# Shaping a nanobody against a putative Se/S carrier domain

The target is a putative Se/S carrier protein-like domain-containing protein from Bacteroidota; the sequence may represent just one domain of it.

Target sequence: MSTYIFTFESIHHVLKAEKILLSHSISFEIIPTPQDLSTNCGMVIRFSEVDTGQIKKILKEAGLNFEVFKRQQ

Starting nanobody (VHH): QVQLVESGGGVVQAGGSLRLSCAASGSIFKIFMMAWYRQAPGNVRRLVAAIETATGKPNYEDSVRGRFTISRDNAENTVSLQMNSLKPEDTAIYYCNVYSRNRVTGRYESSWGQGTQVTVSS

Computed backbone of the complex, before any changes:
Amino acid sequence: MSTYIFTFESIHHVLKAEKILLSHSISFEIIPTPQDLSTNCGMVIRFSEVDTGQIKKILKEAGLNFEVFKRQQ
Amino acid sequence: QVQLVESGGGVVQAGGSLRLSCAASGSIFKIFMMAWYRQAPGNVRRLVAAIETATGKPNYEDSVRGRFTISRDNAENTVSLQMNSLKPEDTAIYYCNVYSRNRVTGRYESSWGQGTQVTVSS
Repeated sequence: MSTYIFTFESIHHVLKAEKILLSHSISFEIIPTPQDLSTNCGMVIRFSEVDTGQIKKILKEAGLNFEVFKRQQ
Repeated sequence: QVQLVESGGGVVQAGGSLRLSCAASGSIFKIFMMAWYRQAPGNVRRLVAAIETATGKPNYEDSVRGRFTISRDNAENTVSLQMNSLKPEDTAIYYCNVYSRNRVTGRYESSWGQGTQVTVSS
């Protein structure tokens, strides 16, 4: 089982991404940034068992910058 | 369940100040982010300010930057919004929003208050 963590530049951008994901009925979870990731933002978005290609496209079209980290269970 | 109680709304003249407060209670293990949103009549709910609990780092919507200050009391699970130099366009229902980990279920969740009216008269 794979999970994916999307990191953003700020909390403002995390919240913008949340709105977009909700409008597309995409399941996600907003969680505290894992300690092994070094970011200036304390929250990230986690996805489980998804095709991240669609998510990347949707967020890029909305003008959001992000990085993606894959996690194994 | 997480309960959010907003207070401090009211009517004020342009140029005046108000301080909103929001207290979170219920099945809370830890709060990770607290925010204020507002909704003017006929408009969508929009982010005003957010604060990350771990860093204390605030983030503001551009139209309120320099006028509003978000702050948090870690011991009280309380977030406040100091609103200075109020303008008629700040008139809205202000909603508290909290991202937390539920103490019983362990799940991460977002919770909303019922809102408090802020009216700025000219």

The site spans helical residues I11, H12, L15, E18 and K19, strand residues E29 to P32, M43 and R46, and the N40 to G42 loop. Numbering runs sequentially along each chain, without an antibody scheme.

All structures and binding changes here come from computer prediction, not from experiments. Each variant carries replacements in the binder and is compared with its parent, the best design so far.

## The loops facing target P32 and M43

Problem: Binder K57 and N59 in CDR2 graze target N40 and H12, respectively, while Y108 in CDR3 rests on target I31 and P32. What do K57Y, N59E and Y108V do?

Solution: The variant is predicted to bind more weakly and has no reliable pose. Valine may be too short to replace the ring, but any of the three replacements could be responsible.

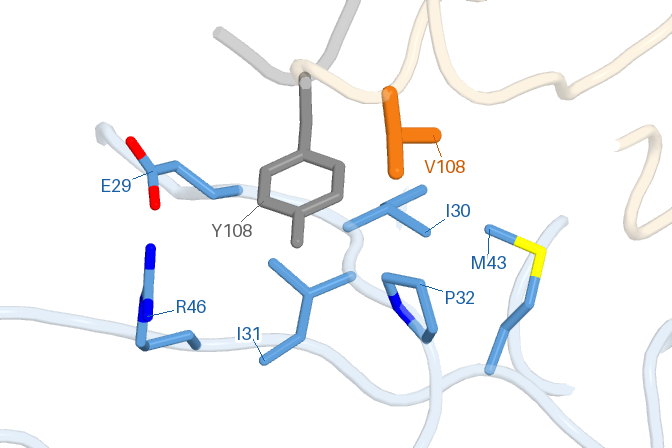
Y108V near target I31 and P32, with the old side chain gray, the new one orange and target residues blue. Each close-up shows one of several predicted models, with close polar atoms joined by dashes; the text counts only contacts that most of the models share.

Problem: In CDR1, binder F32 lies against target P32 and M43, and M33 against target I11 and M43. How do F32W and M33A fare?

Solution: This pair is predicted to bind far more tightly and becomes the parent. The pose shifts: W32 adds target I30 and I31, A33 only brushes M43, and binder E52 now packs against target G42. The broader ring and its smaller neighbor may let the loop settle differently.

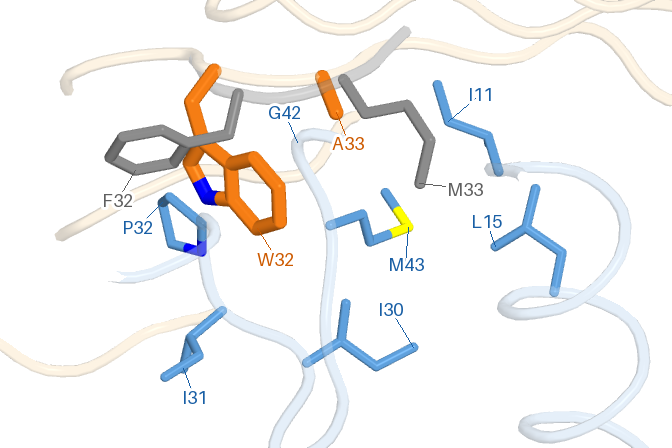
F32W and M33A with target I11, I30, I31, P32 and M43.

Problem: Binder A33 skims target M43, and A54 skims target G42. What follows from A33D and A54L?

Solution: Much weaker binding is predicted. In a different pose, D33 touches target I11 and hydrogen-bonds to the G42 backbone, while L54 finds no lasting contact. Placing a charge beside nonpolar I11 may cost more than the bond repays.

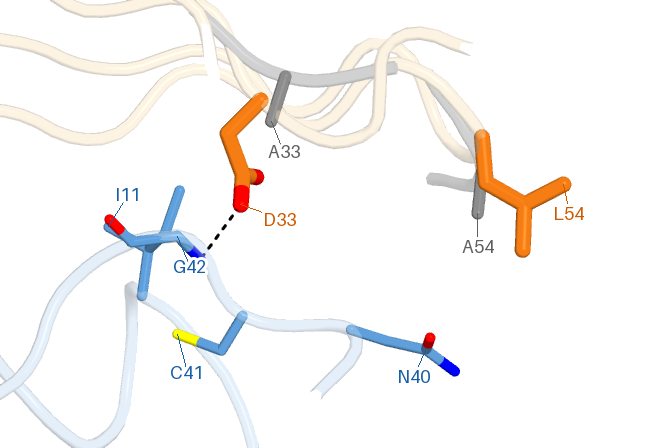
A33D and A54L near target I11 and G42, with the old binder laid onto the new pose.

## CDR2 and CDR3 around target I11 and I31

Problem: Binder E52 packs against target I11 and G42, N59 brushes target S10, I11 and H12, and Y108 covers target I31 and P32. What happens with E52Q, N59Y and Y108L?

Solution: The variant is predicted to bind far more weakly. With no dependable pose, there are no new contacts to explain why.

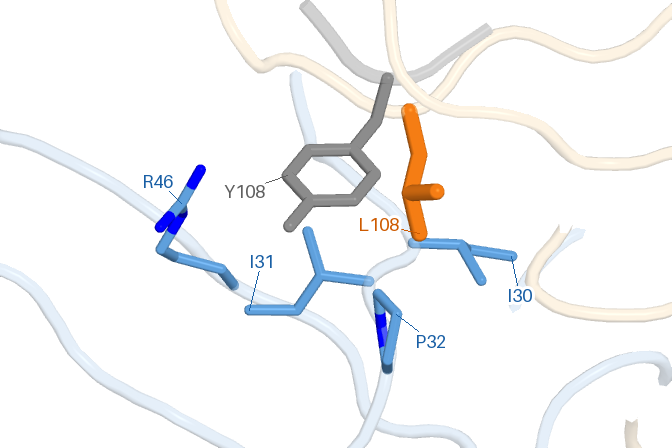
Y108L near target I31 and P32, with the variant laid onto the parent's pose.

Problem: Binder A54 lies at the fringe of target G42, and Y108 sits on target I31 and P32. How does the parent respond to A54T and Y108E?

Solution: Predicted binding weakens sharply, and the placement becomes uncertain. Glutamate may be a poor substitute for a ring on these nonpolar residues, though A54T could contribute.

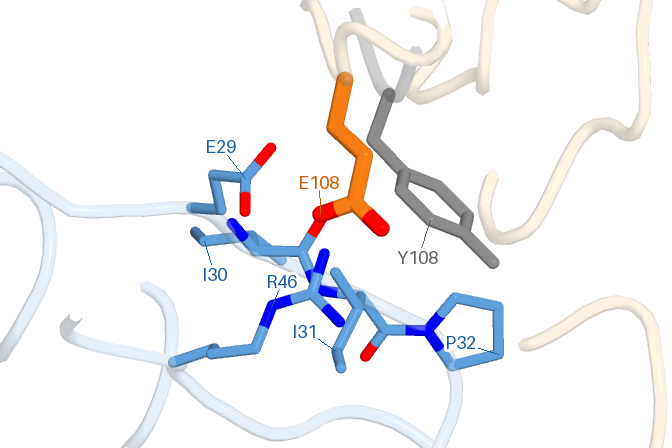
Y108E near target E29, I31 and P32, with the variant laid onto the parent's pose.

Problem: Binder Y99 packs against target L15, I30 and M43 and hydrogen-bonds to E18. E52 meets target I11 and G42, and Y108 meets target I31 and P32. What comes of E52H, Y99F and Y108E?

Solution: They give a variant predicted to bind much more weakly, in another pose. H52 touches target P32 and hydrogen-bonds to the target T33 backbone, while F99 moves to target I31 and P32. E108 forms a salt bridge with target R71 but lies near the like charge of D36. Phenylalanine lacks the hydroxyl that bonded to E18, so the original pose may have lost an anchor.

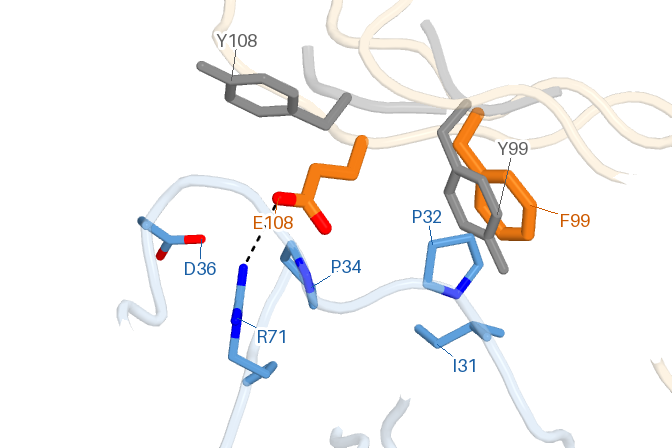
Y99F and Y108E with target I31, P32, D36 and R71, the old binder laid onto the new pose.

Problem: Binder N59 lightly touches target S10 to H12, while Y99 spans target L15, I30, M43 and E18. What is the effect of N59R and Y99T?

Solution: The prediction is far weaker binding, without a trustworthy pose. Threonine keeps a hydroxyl but probably cannot reach E18; the role of N59R is unresolved.

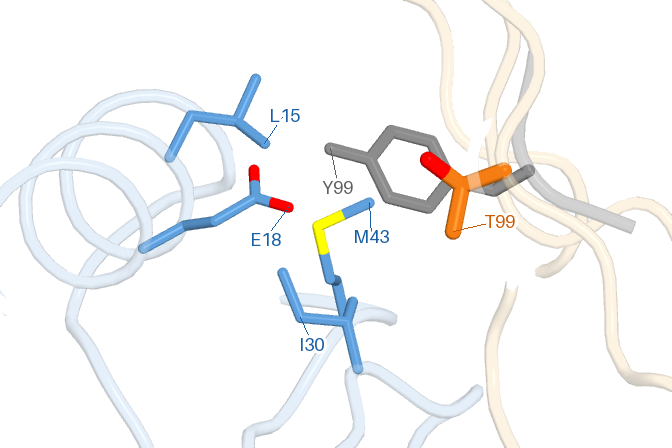
Y99T near target L15, E18, I30 and M43, with the variant laid onto the parent's pose.

Problem: Binder E52 leans on target I11 and G42, with N59 just reaching target S10 to H12. Where do E52T and N59H lead?

Solution: Again the variant is predicted to bind much more weakly. It has no convincing placement, leaving the cause open.

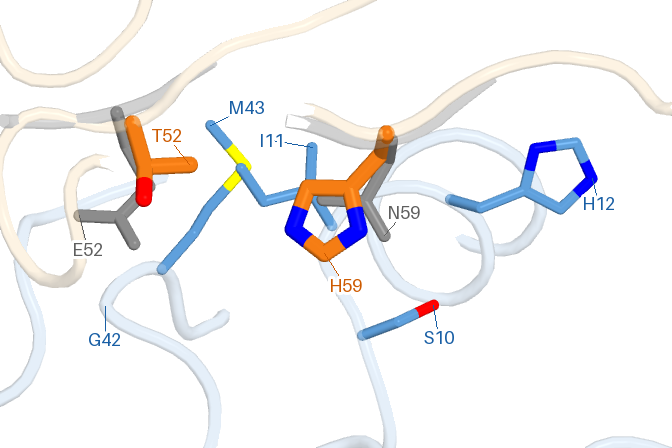
E52T and N59H near target I11, H12 and G42, with the variant laid onto the parent's pose.

Problem: Binder I51 grazes target I11, T55 grazes target G42, and E52 packs against both. What do I51V, E52L and T55I bring?

Solution: Predicted binding falls steeply, and no clear pose emerges. Making positions 52 and 55 nonpolar is not enough in this combination, perhaps because shape matters too.

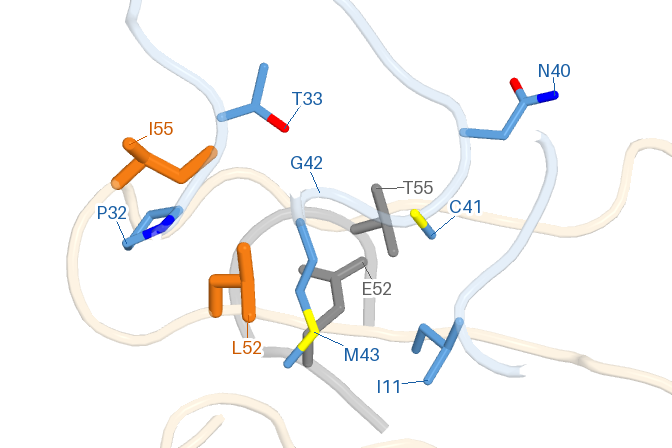
E52L and T55I near target I11, C41, G42 and M43.

## The surface from target E18 to M43

Problem: Binder W32 covers target I30 to P32 and M43, and E52 contacts target I11 and G42. Y99 lies on target L15, I30 and M43 and bonds to E18. How do W32F, E52V and Y99K compare?

Solution: This variant is predicted to bind more tightly and takes over as parent. F32 keeps the tryptophan's partners, V52 adds target M43, and K99 forms a salt bridge with target E18 while packing against I30. Binder T55 and N59 now pack against target C41 and I11, respectively, while framework L47 loses target H12. Compact nonpolar packing and charge pairing plausibly both help, though neither is tested alone.

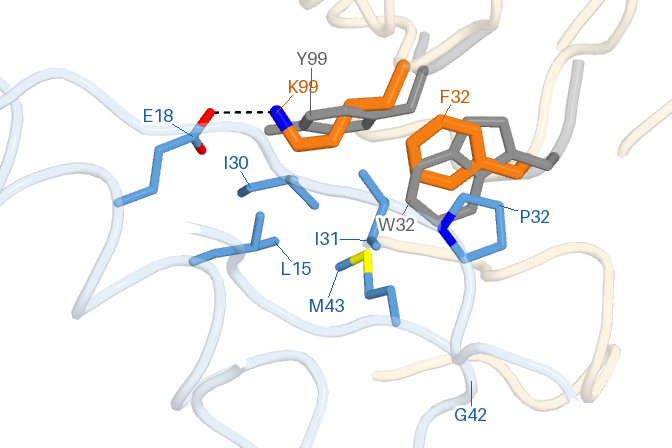
W32F and Y99K with target E18, I30, I31, P32 and M43.

Problem: Binder F32 contacts target I30 to P32 and M43, sharing I31 and P32 with Y108. What results from F32V and Y108Q?

Solution: Binding is predicted to be far weaker, with no reliable pose. Removing both rings probably leaves too little surface against the target strand.

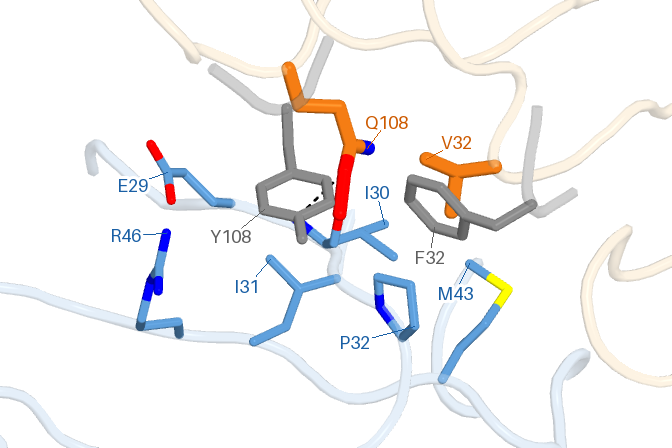
F32V and Y108Q near target I30, I31, P32 and M43.

Problem: Binder F32 lies on target I30 to P32 and M43, V52 on target I11, G42 and M43, and K99 pairs with target E18 while touching I30. What about F32Y, V52M and K99V?

Solution: The variant is predicted to bind much more weakly and lacks a dependable pose. Valine cannot form the salt bridge, a likely cost, although the added hydroxyl at 32 or longer chain at 52 could also interfere.

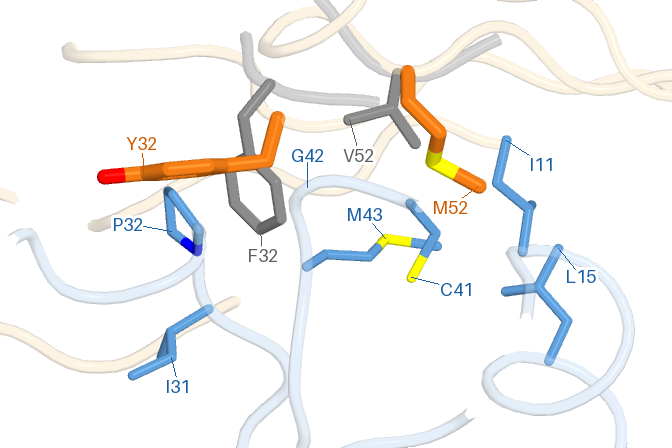
F32Y and V52M near target I11, P32 and M43, with the variant laid onto the parent's pose.

Problem: Binder F32 and Y108 both meet target I31 and P32, with F32 also reaching I30 and M43. How do F32I and Y108R perform?

Solution: A large loss in binding is predicted, and the pose is uncertain. Isoleucine stays nonpolar but may not reproduce a flat ring's fit; arginine's share is unknown.

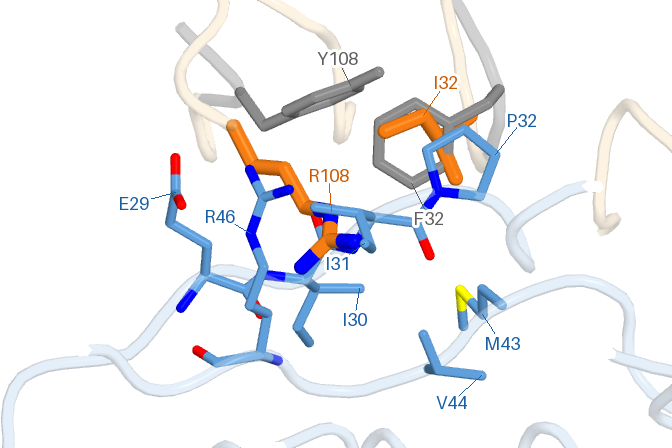
F32I and Y108R near target I31, P32, M43 and R46, with the variant laid onto the parent's pose.

## The target's helix face and E29 strand

Problem: Binder A33 makes only slight contact with target M43, and Y108 rests on target I31 and P32. What changes with A33F and Y108H?

Solution: The pair is predicted to bind more tightly and is carried forward. F33 packs against target I11, L15 and M43. H108 lies against target E29 and I31 and hydrogen-bonds to E29, including through the backbone. Filling a nonpolar space and bonding to the strand may both contribute.

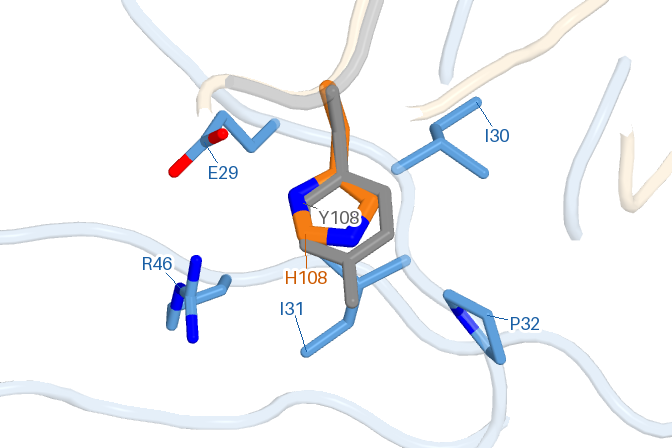
Y108H with target E29, I31 and P32.

Problem: Binder F32 packs against target I30 to P32 and M43, and N59 against target I11. What do F32S and N59P do?

Solution: The variant is predicted to bind far more weakly, with no credible placement. Serine gives up the ring's packing, and proline may distort the binder's backbone.

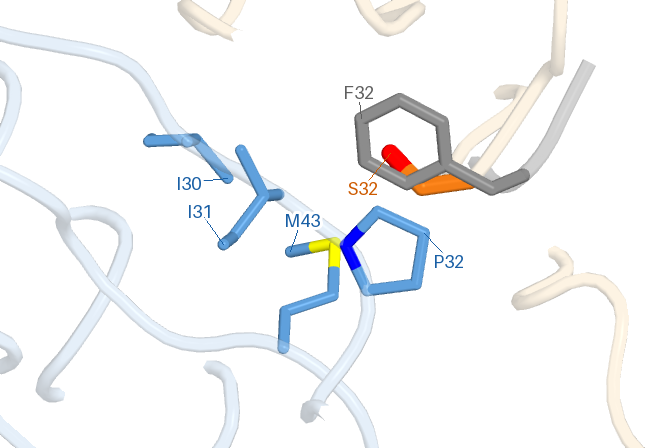
F32S near target I30, I31, P32 and M43, with the variant laid onto the parent's pose.

Problem: Binder H108 hydrogen-bonds to target E29 and packs against it and I31, while S110 brushes target E18. What follows from H108Y and S110E?

Solution: Weaker binding is predicted, so the parent stays. Y108 returns to target I31 and P32 without the E29 bonds, and E110 sits near target E18. Lost hydrogen bonds and repulsion between glutamates are both plausible causes.

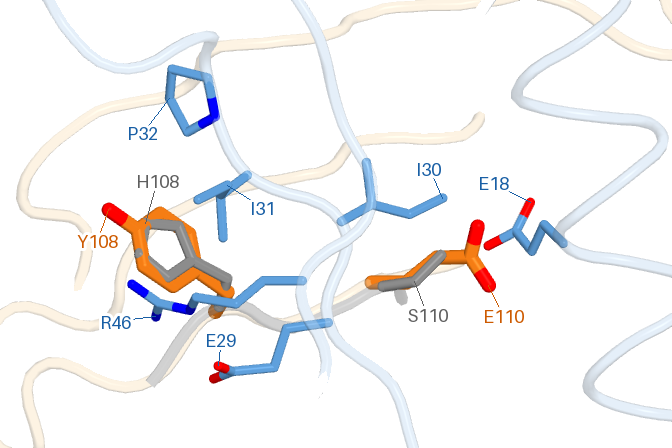
H108Y and S110E with target E18, E29, I31 and P32.

## What this target wants from a binder

The best design is the variant with A33F and Y108H. It differs from the start by M33F, E52V, Y99K and Y108H, and is predicted to bind far more tightly, with a confidently modelled interface.

Final sequence: QVQLVESGGGVVQAGGSLRLSCAASGSIFKIFFMAWYRQAPGNVRRLVAAIVTATGKPNYEDSVRGRFTISRDNAENTVSLQMNSLKPEDTAIYYCNVKSRNRVTGRHESSWGQGTQVTVSS

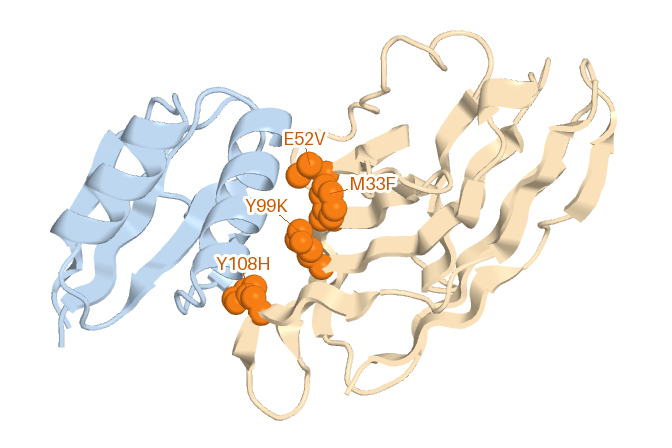
The final complex, with the target pale blue, the binder pale orange and side chains that differ from the start as orange spheres.

The predictions favor a nonpolar center: phenylalanine at binder 32 (tryptophan also serves) against target I30 to P32 and M43, phenylalanine at 33 against target I11, L15 and M43, and compact valine at 52 by target I11 and G42. At the edges they favor polar partners for the target's glutamates, binder K99 for E18 and H108 for E29. Binder L47, T55 and N59 add supporting contacts.

They disfavor losing the ring at binder 32, side chains at 99 that cannot bond to target E18, and acidic residues at 33, 108 or 110. Because every variant combines replacements, these preferences remain inferences rather than isolated effects.